Biochemist: The target is a YigZ family protein from Phoenicibacter congonensis.

Target sequence: MKEKFFTIDGLVAGEIVEKKSRFIAQICHVESEDEALTFIADVKKEHIQARHNVYAYIVGAQSSATQRIRFTDDGEPSQTAGKPTLETLQHASLCNVACVVTRYFGGTLLGTGGLVRAYSGAVKAAIENAQAEGLYHEVVEYDEKVETCSYSAFEQLKRIIEQQNGIILNVDYAEEVTVQFKVPKA

Starting minibinder: MLRRILRKALKLRRRLFGKNANSRIGRLALMHIYRYVRRGYPLKRIARMVRKSYRWFKILRKFAR

Predicted complex (target, then binder):
């Protein structure tokens, strides 16, 4: 049972080299299995010459919805690639991410322990880059609200919303000002 | 509301990517930009987040050749 989750915005990457093989991890923010699968397909299309495109994803709702988790080894030995990839994401408390680790074979075979370390290391490098770039952040749930006020009260309403760490979504200027906004749940 | 959100997202993508707006990276970016605009993120914040994330995409393209 988790009370806090983190995610990564946009796209980040990391790379390691292990015994001349290159392991390139890409992590993308996704909010559905369809988005995750689309990203995975896009990476495979970009790296069509790669021996393996291992993936894992975690798609979860912040409410009562059940998480969707999937991984595959994509031709690597069982439990040596996809599972380490998933576990590294989980150790960073990540949700709503899809990760693909692309391996280019370098001529030297890795044992199962070497593969586990290489896949985990590439994912960790990408997460560390996300943290360094400020793209790793807590998932915040919001309540959406609507308030109507006079034009003279509008600036005060904006300050109140800002003080609650709220975000204004829309402002309608009619006889009165109607503000649609959201605030973090308590 | 969706049409206005999409219009803002497309305009921002064109500003950020220019001639590359319809490339693979531009199409991927639109998904994230649209989401951020819909959620009310300030456009300057969205631009910073997108630029940071897609710096890595450019690096990875060099390795995919």
């Amino acid at each position: 049972m988790k009370e806090k989750f983190f995610t990564i915005d946009g796209l980040v990457a990391g790379e390691i080299v292990e015994k001349k093989s290159r392991f390139i991890a890409q992590i993308c923010h996704v909010e559905s299995e369809d988005e995750a699968l689309t990203f995975i397909a896009d990476v495979k299309k970009e790296h069509i010459q790669a021996r393996h495109n291992v993936y894992a994803y975690i798609v979860g709702a912040q409410s009562s919805a059940t998480q969707r988790i999937r991984f595959t080894d994509d031709g690597e030995p069982s439990q040596t690639a996809g599972k380490p990839t998933l576990e590294t994401l989980q150790h960073a408390s990540l949700c709503n991410v899809a990760c693909v680790v692309t391996r280019y074979f370098g001529g030297t075979l890795l044992g199962t322990g070497g593969l586990v370390r290489a896949y985990s290391g590439a994912v960790k490098a990408a997460i560390e880059n996300a943290q360094a770039e400020g793209l790793y952040h807590e998932v915040v749930e919001y309540d959406e609200k609507v308030e109507t006020c006079s034009y003279s009260a509008f600036e005060q309403l904006k300050r109140i919303i800002e003080q609650q760490n709220g975000i204004i979504l829309n402002v309608d200027y009619a006889e009165e000002v109607t503000v649609q906004f959201k605030v973090p749940k308590a | 509301m969706l049409r206005r959100i999409l219009r803002k997202a497309l305009k921002l993508r064109r500003r950020l990517f220019g001639k590359n707006a319809n490339s693979r990276i531009g199409r991927l970016a639109l998904m994230h930009i649209y989401r951020y605009v819909r959620r009310g993120y300030p456009l300057k914040r969205i631009a910073r987040m997108v630029r940071k994330s897609y710096r890595w995409f450019k690096i990875l393209r060099k390795f995919a050749r």

Structural biologist: All structures and binding outcomes here are computational predictions, and none has been measured.

Biochemist: What happens with R39I in the binder?

Structural biologist: Arg39, in helix 2, forms a salt bridge with target Glu31. The substitution is predicted to be severely damaging, and no reliable binding pose emerges. A branched hydrocarbon probably suits this polar spot poorly, though that need not mean the charge itself is essential.

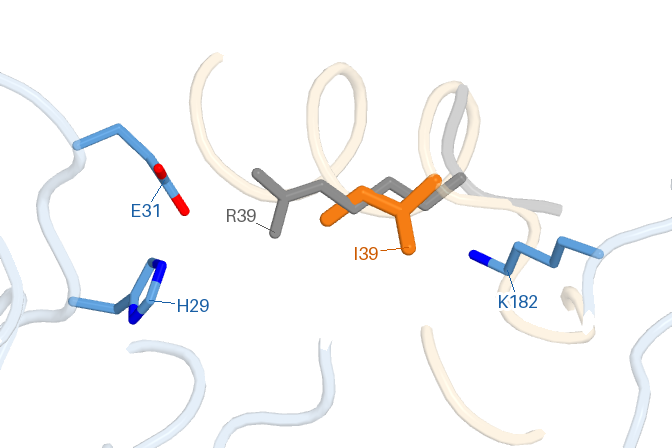
R39I near target His29, Glu31 and Lys182, with the old side chain gray, the new one orange and target residues blue. Only one of the repeated predictions is pictured each time, with dashes for its possible hydrogen bonds; the description keeps to bonds found in a majority of the models.

Biochemist: And G40M?

Structural biologist: Binder Gly40 lies in a loop, grazing target Ile167, Ile168 and Leu169. This candidate is expected to be a much weaker binder and cannot be placed with confidence. There may be no room for a side chain, or the loop may need glycine's unusual backbone angles.

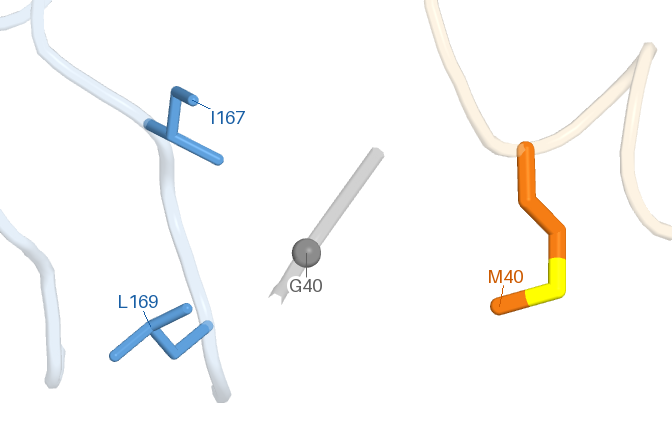
G40M overlaid on the parent's pose, with target Ile167 and Leu169.

Biochemist: What about R24P?

Structural biologist: Binder Arg24, in helix 2, rests against target Lys45. Proline is predicted to be tolerated, with no real change, so the parent sequence stays. It only brushes target Glu46, while at target Leu11 a backbone hydrogen bond from binder Ser53 appears and packing by binder Tyr54 disappears. The arginine apparently contributes little.

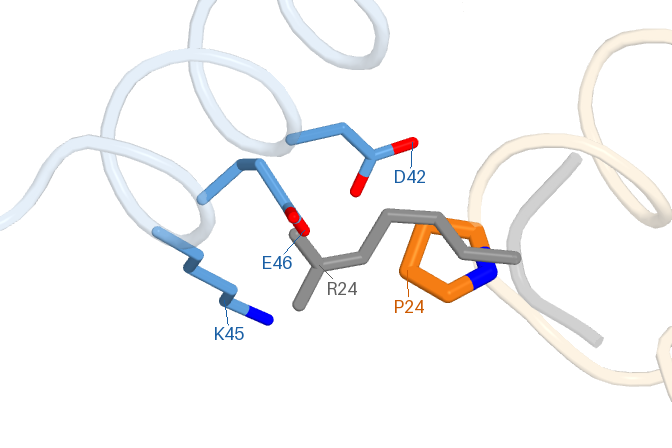
R24P with target Asp42, Lys45 and Glu46.

Biochemist: How does K52A fare?

Structural biologist: Binder Lys52, in helix 3, hydrogen-bonds to the backbone of target Glu133. The substitution is predicted to be highly advantageous, and this candidate becomes the parent sequence. Ala52 packs against target Leu135, and binder Arg45 gains a salt bridge to target Asp9 and contact with His137. Along helix 2, some packing is rearranged or lost. A small, helix-favoring side chain plausibly lets helix 3 settle against the target better than a long, flexible lysine does.

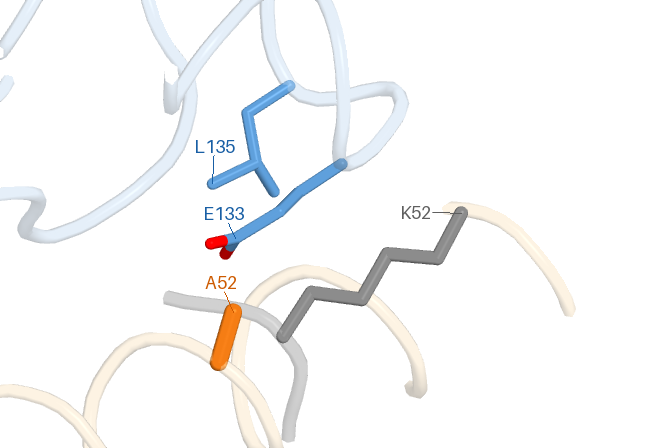
K52A with target Glu133 and Leu135.

Biochemist: With Ala52 in place, what does R24Q do?

Structural biologist: Binder Arg24 now lies against target Asp42 and Glu46, forming a salt bridge with the latter. The candidate is expected to bind about as well as the parent sequence, which is retained. Gln24 scarcely reaches Asp42, and binder Ala64 picks up contact with Glu46. The salt bridge seems dispensable, as solvent-exposed ones often are.

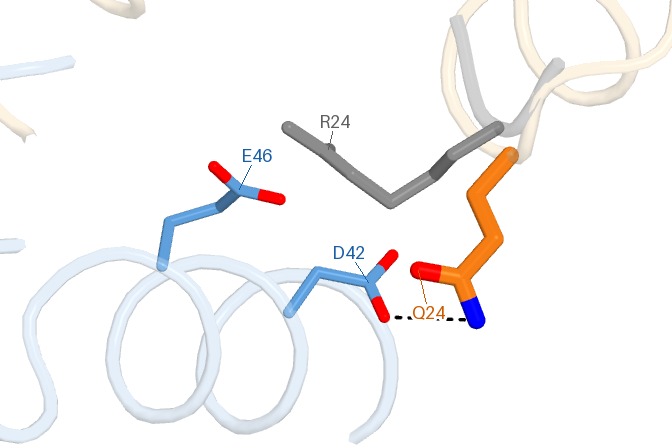
R24Q with target Asp42 and Glu46.

Biochemist: What about glutamine at 39, R39Q?

Structural biologist: Besides pairing with target Glu31, binder Arg39 now hydrogen-bonds through its backbone to target Lys182. Glutamine is predicted to be tolerated, without a gain that would carry it forward. It gives up the salt bridge but keeps the backbone bond and adds a side-chain bond to Lys182. Taken with the isoleucine result, on the earlier parent, this suggests that polarity matters more here than charge.

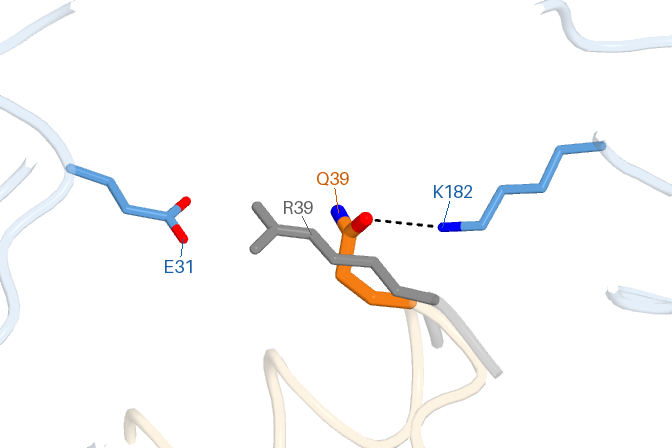
R39Q with target Glu31 and Lys182.

Biochemist: And W56I?

Structural biologist: Binder Trp56, in helix 3, spreads over target Leu11, Val12, Ala13, Asn129 and Glu133, and hydrogen-bonds to Glu133. A far weaker binder is expected. Isoleucine loses Leu11 and the hydrogen bond, the pose shifts, and binder Arg45 lets go of target Asp9 and His137. The broad indole ring, with its hydrogen-bond donor, probably anchors the helix in a way that a smaller aliphatic group cannot.

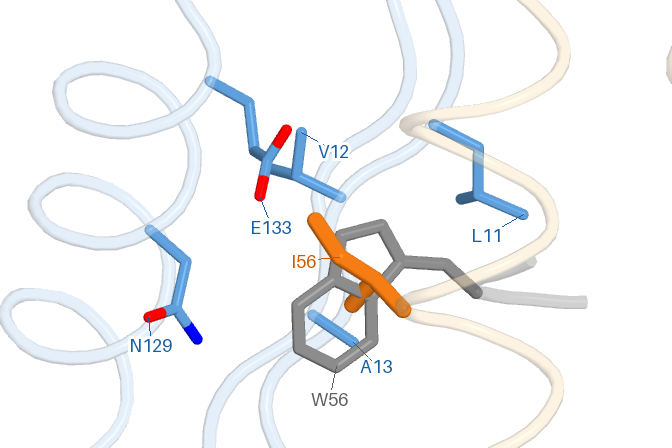
W56I with target Leu11, Val12, Ala13, Asn129 and Glu133.

Biochemist: What does Y36W do?

Structural biologist: Binder Tyr36, in helix 2, packs against target Asp9 and hydrogen-bonds to it. Tryptophan is predicted to be very damaging. It keeps both interactions and also reaches target Gly10, so its own contacts do not explain the result. The larger ring may unsettle its neighbors: binder His32 loses its bond to the backbone of target His29, and binder Arg45 and Arg48 lose packing.

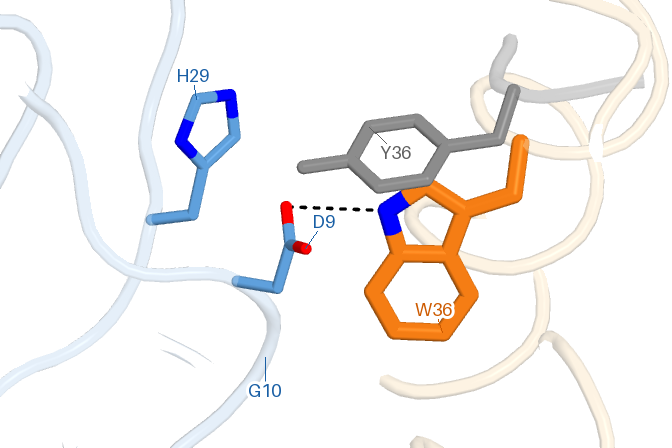
Y36W with target Asp9, Gly10 and His29.

Biochemist: How does R24P behave on the Ala52 parent?

Structural biologist: Here it replaces an arginine that touches target Asp42 and pairs with Glu46. Predicted binding is essentially unchanged, and the parent sequence stays. Pro24 makes no lasting target contact, while binder Arg4 gains a hydrogen bond to target Asn170 and binder His32 loses its bond to target His29. Position 24 again looks peripheral.

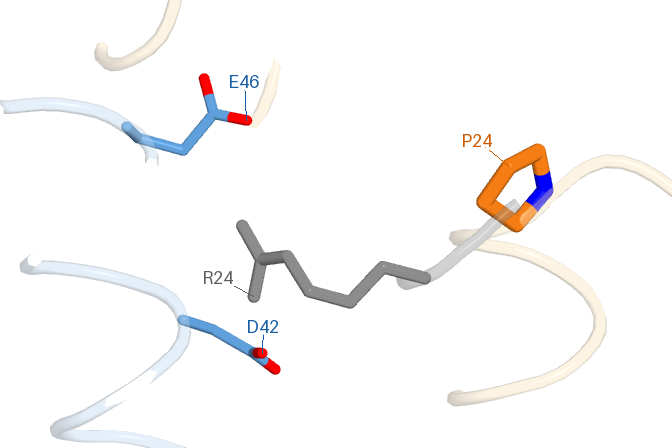
R24P with target Asp42 and Glu46.

Biochemist: And R45I?

Structural biologist: Binder Arg45, in helix 3, makes the salt bridge to target Asp9 and leans on His137. This candidate is expected to bind far more weakly, and its placement on the target is uncertain. Isoleucine has neither the reach nor the polar tip to engage the aspartate, which is a likely cause.

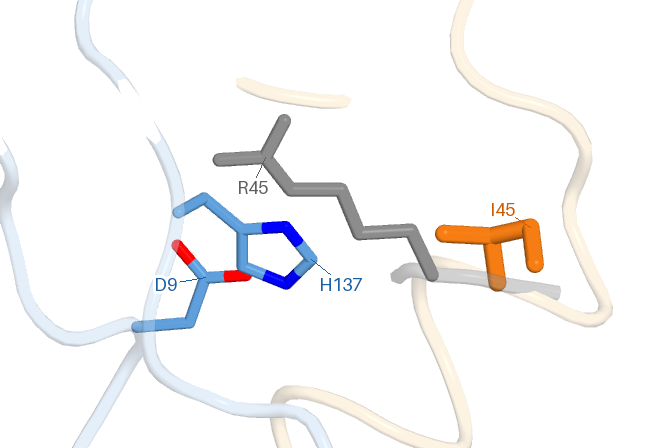
R45I overlaid on the parent's pose, with target Asp9 and His137.

Biochemist: What happens with S53A?

Structural biologist: Binder Ser53, in helix 3, hydrogen-bonds to the backbone of target Leu11. Alanine is predicted to be tolerated, leaving the parent sequence in place. It makes only glancing contact with Leu11, and binder Leu60 loses its packing there too. The hydroxyl seems to add little, or alanine's preference for helices may offset its loss.

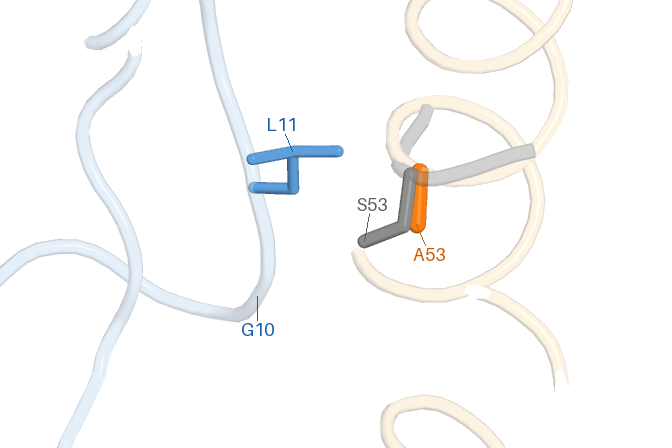
S53A with target Gly10 and Leu11.

Biochemist: What about R48V?

Structural biologist: Binder Arg48, also in helix 3, sits against target Gly134. The candidate is expected to be neither stronger nor weaker, and is not carried forward. Valine just skims target Glu133, Gly134 and Leu135, which suggests that neither length nor charge is needed here.

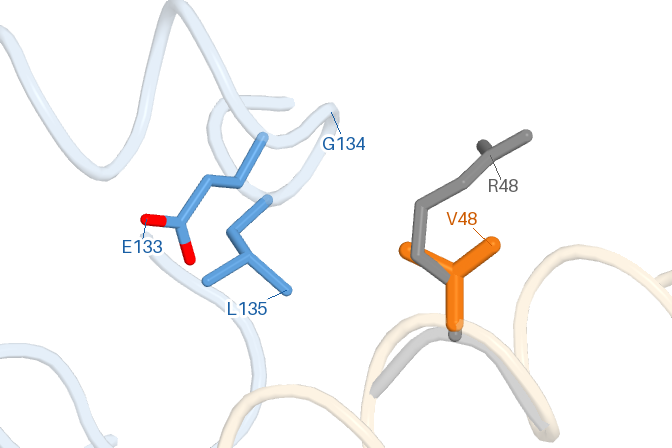
R48V with target Glu133, Gly134 and Leu135.

Biochemist: And R48K?

Structural biologist: It replaces the same arginine against target Gly134. Lysine too is predicted to be tolerated, with no improvement, so Arg48 stays. It preserves the Gly134 contact, as one might expect of another long, basic side chain at an apparently permissive position.

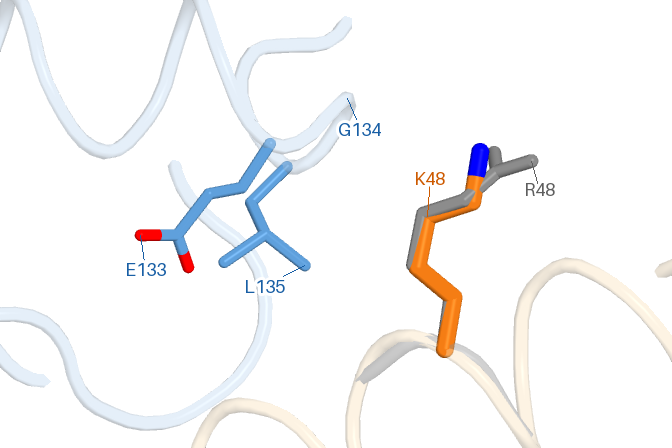
R48K with target Glu133, Gly134 and Leu135.

Biochemist: How does G40W fare?

Structural biologist: In this parent, binder Gly40 lightly touches target Ile167 and Leu169. The substitution is predicted to be heavily damaging, leaving no trustworthy pose. Those hydrophobic neighbors might seem to welcome an aromatic ring, but crowding or loop strain probably dominates.

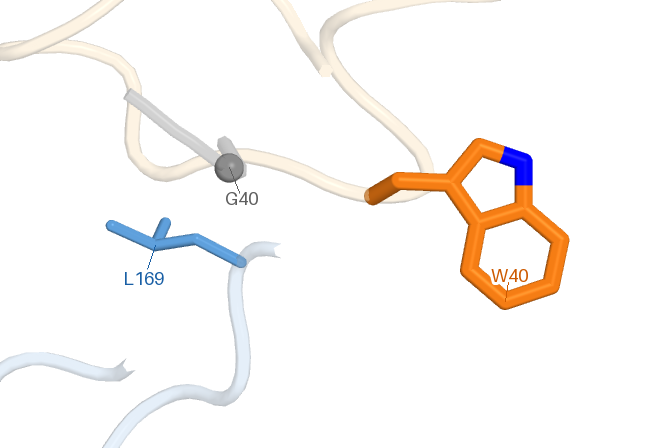
G40W overlaid on the parent's pose, with target Leu169.

Biochemist: And G40I?

Structural biologist: That replaces the same glycine beside target Ile167 and Leu169. Again a much weaker binder is expected, with no dependable model of the complex. Flexible, aromatic and branched replacements all point to a need for glycine, though these large residues cannot distinguish lack of space from backbone strain.

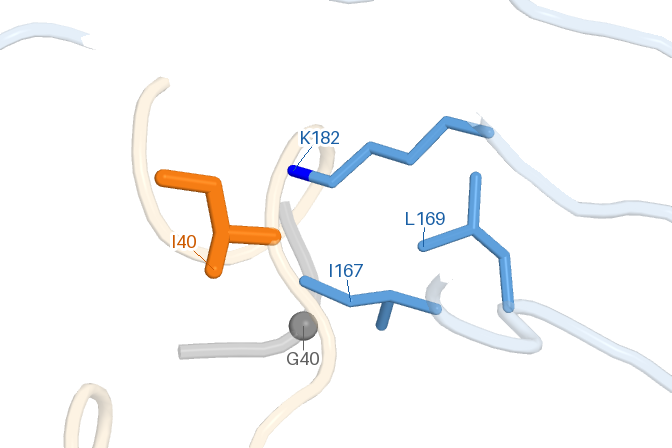
G40I overlaid on the parent's pose, with target Ile167, Leu169 and Lys182.

Biochemist: What does Y36L do?

Structural biologist: It removes the tyrosine that packs on and hydrogen-bonds to target Asp9. The effect is predicted to be strongly damaging, and no convincing pose is found. Leucine cannot make that bond, but tryptophan makes it and also suffers, so the site probably needs tyrosine's shape as well as its polar tip.

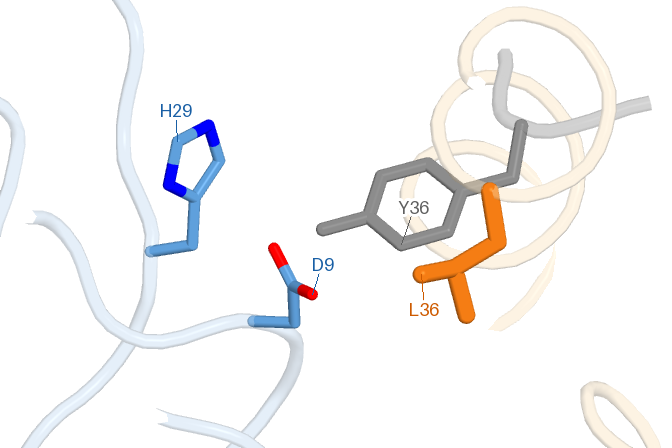
Y36L with target Asp9 and His29.

Biochemist: What about R45Y?

Structural biologist: Binder Arg45 pairs with target Asp9 and contacts His137. This candidate is expected to be a weaker binder, though the drop is smaller than with isoleucine. Tyr45 hydrogen-bonds to Asp9 and packs against it and target Leu135, while binder Ala52 loses Leu135 and binder Arg48 loses target Gly134. A neutral hydrogen bond seems only a partial replacement for the salt bridge, and the ring may displace Ala52.

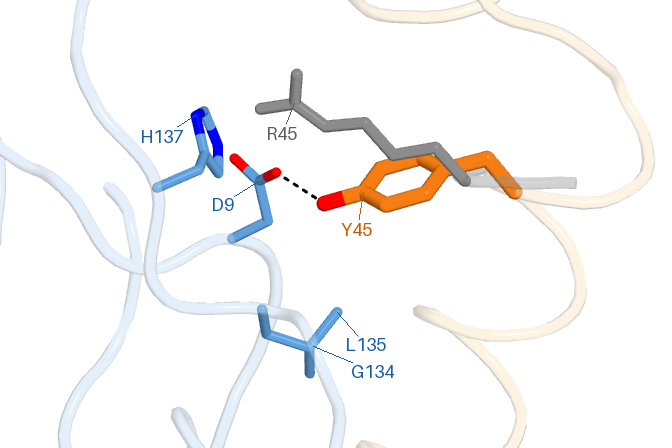
R45Y with target Asp9, Gly134, Leu135 and His137.

Biochemist: And R13W?

Structural biologist: Binder Arg13, in helix 1, has no persistent contact with the target. The substitution is predicted to be highly advantageous and is carried forward. Trp13 does not engage the target either. Elsewhere, binder Leu2 gains packing on target Leu169, binder His32 on target Gly10, and the backbone of binder Phe63 bonds to target Tyr104, while contacts with target Glu35 and Leu11 are lost. The effect is presumably indirect, perhaps through how the binder's helices pack together, but the contacts do not establish a cause.

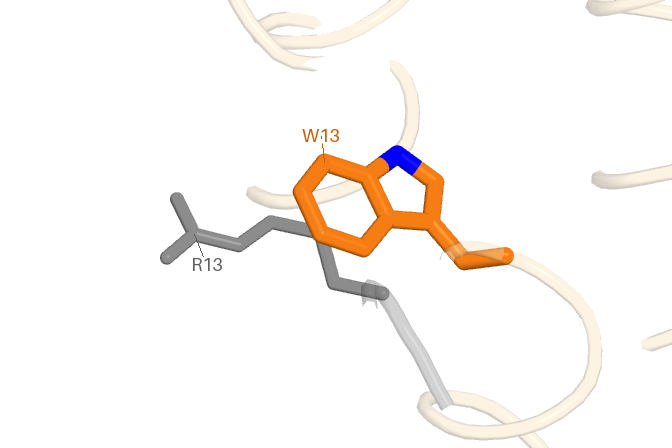
R13W, with no target residue close enough to be drawn.

Biochemist: Which design is best overall?

Structural biologist: The one combining K52A and R13W. It is expected to be a much stronger binder than the starting design, and its interface is modelled with confidence.

Its sequence: MLRRILRKALKLWRRLFGKNANSRIGRLALMHIYRYVRRGYPLKRIARMVRASYRWFKILRKFAR

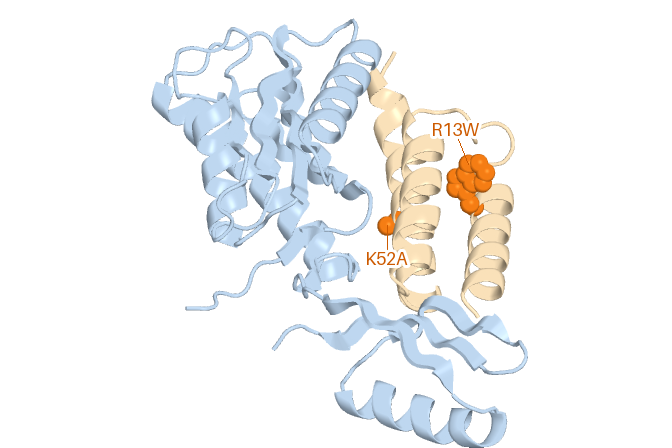
The whole final complex, with the target pale blue, the binder pale orange and the side chains that differ from the start as orange spheres.

Biochemist: So what does this target want from a binder?

Structural biologist: The predictions favor an interface carried by helices 2 and 3. Binder Trp56 supplies a broad ring over target Leu11 to Ala13 and a hydrogen bond to Glu133. Around target Asp9, they favor tyrosine at binder position 36 and arginine at 45. Position 39 does well with a long polar side chain near target Glu31 and Lys182, position 40 with glycine, and position 52 with a small alanine against target Leu135. Tryptophan at 13 is favored despite lying away from the target.

Binder positions 24, 48 and 53 accept the substitutions tried, without predicted gain. The predictions argue against bulk at 40, isoleucine at 39, 45 or 56, tyrosine at 45, and exchanging Tyr36 for either a larger ring or a purely hydrophobic side chain.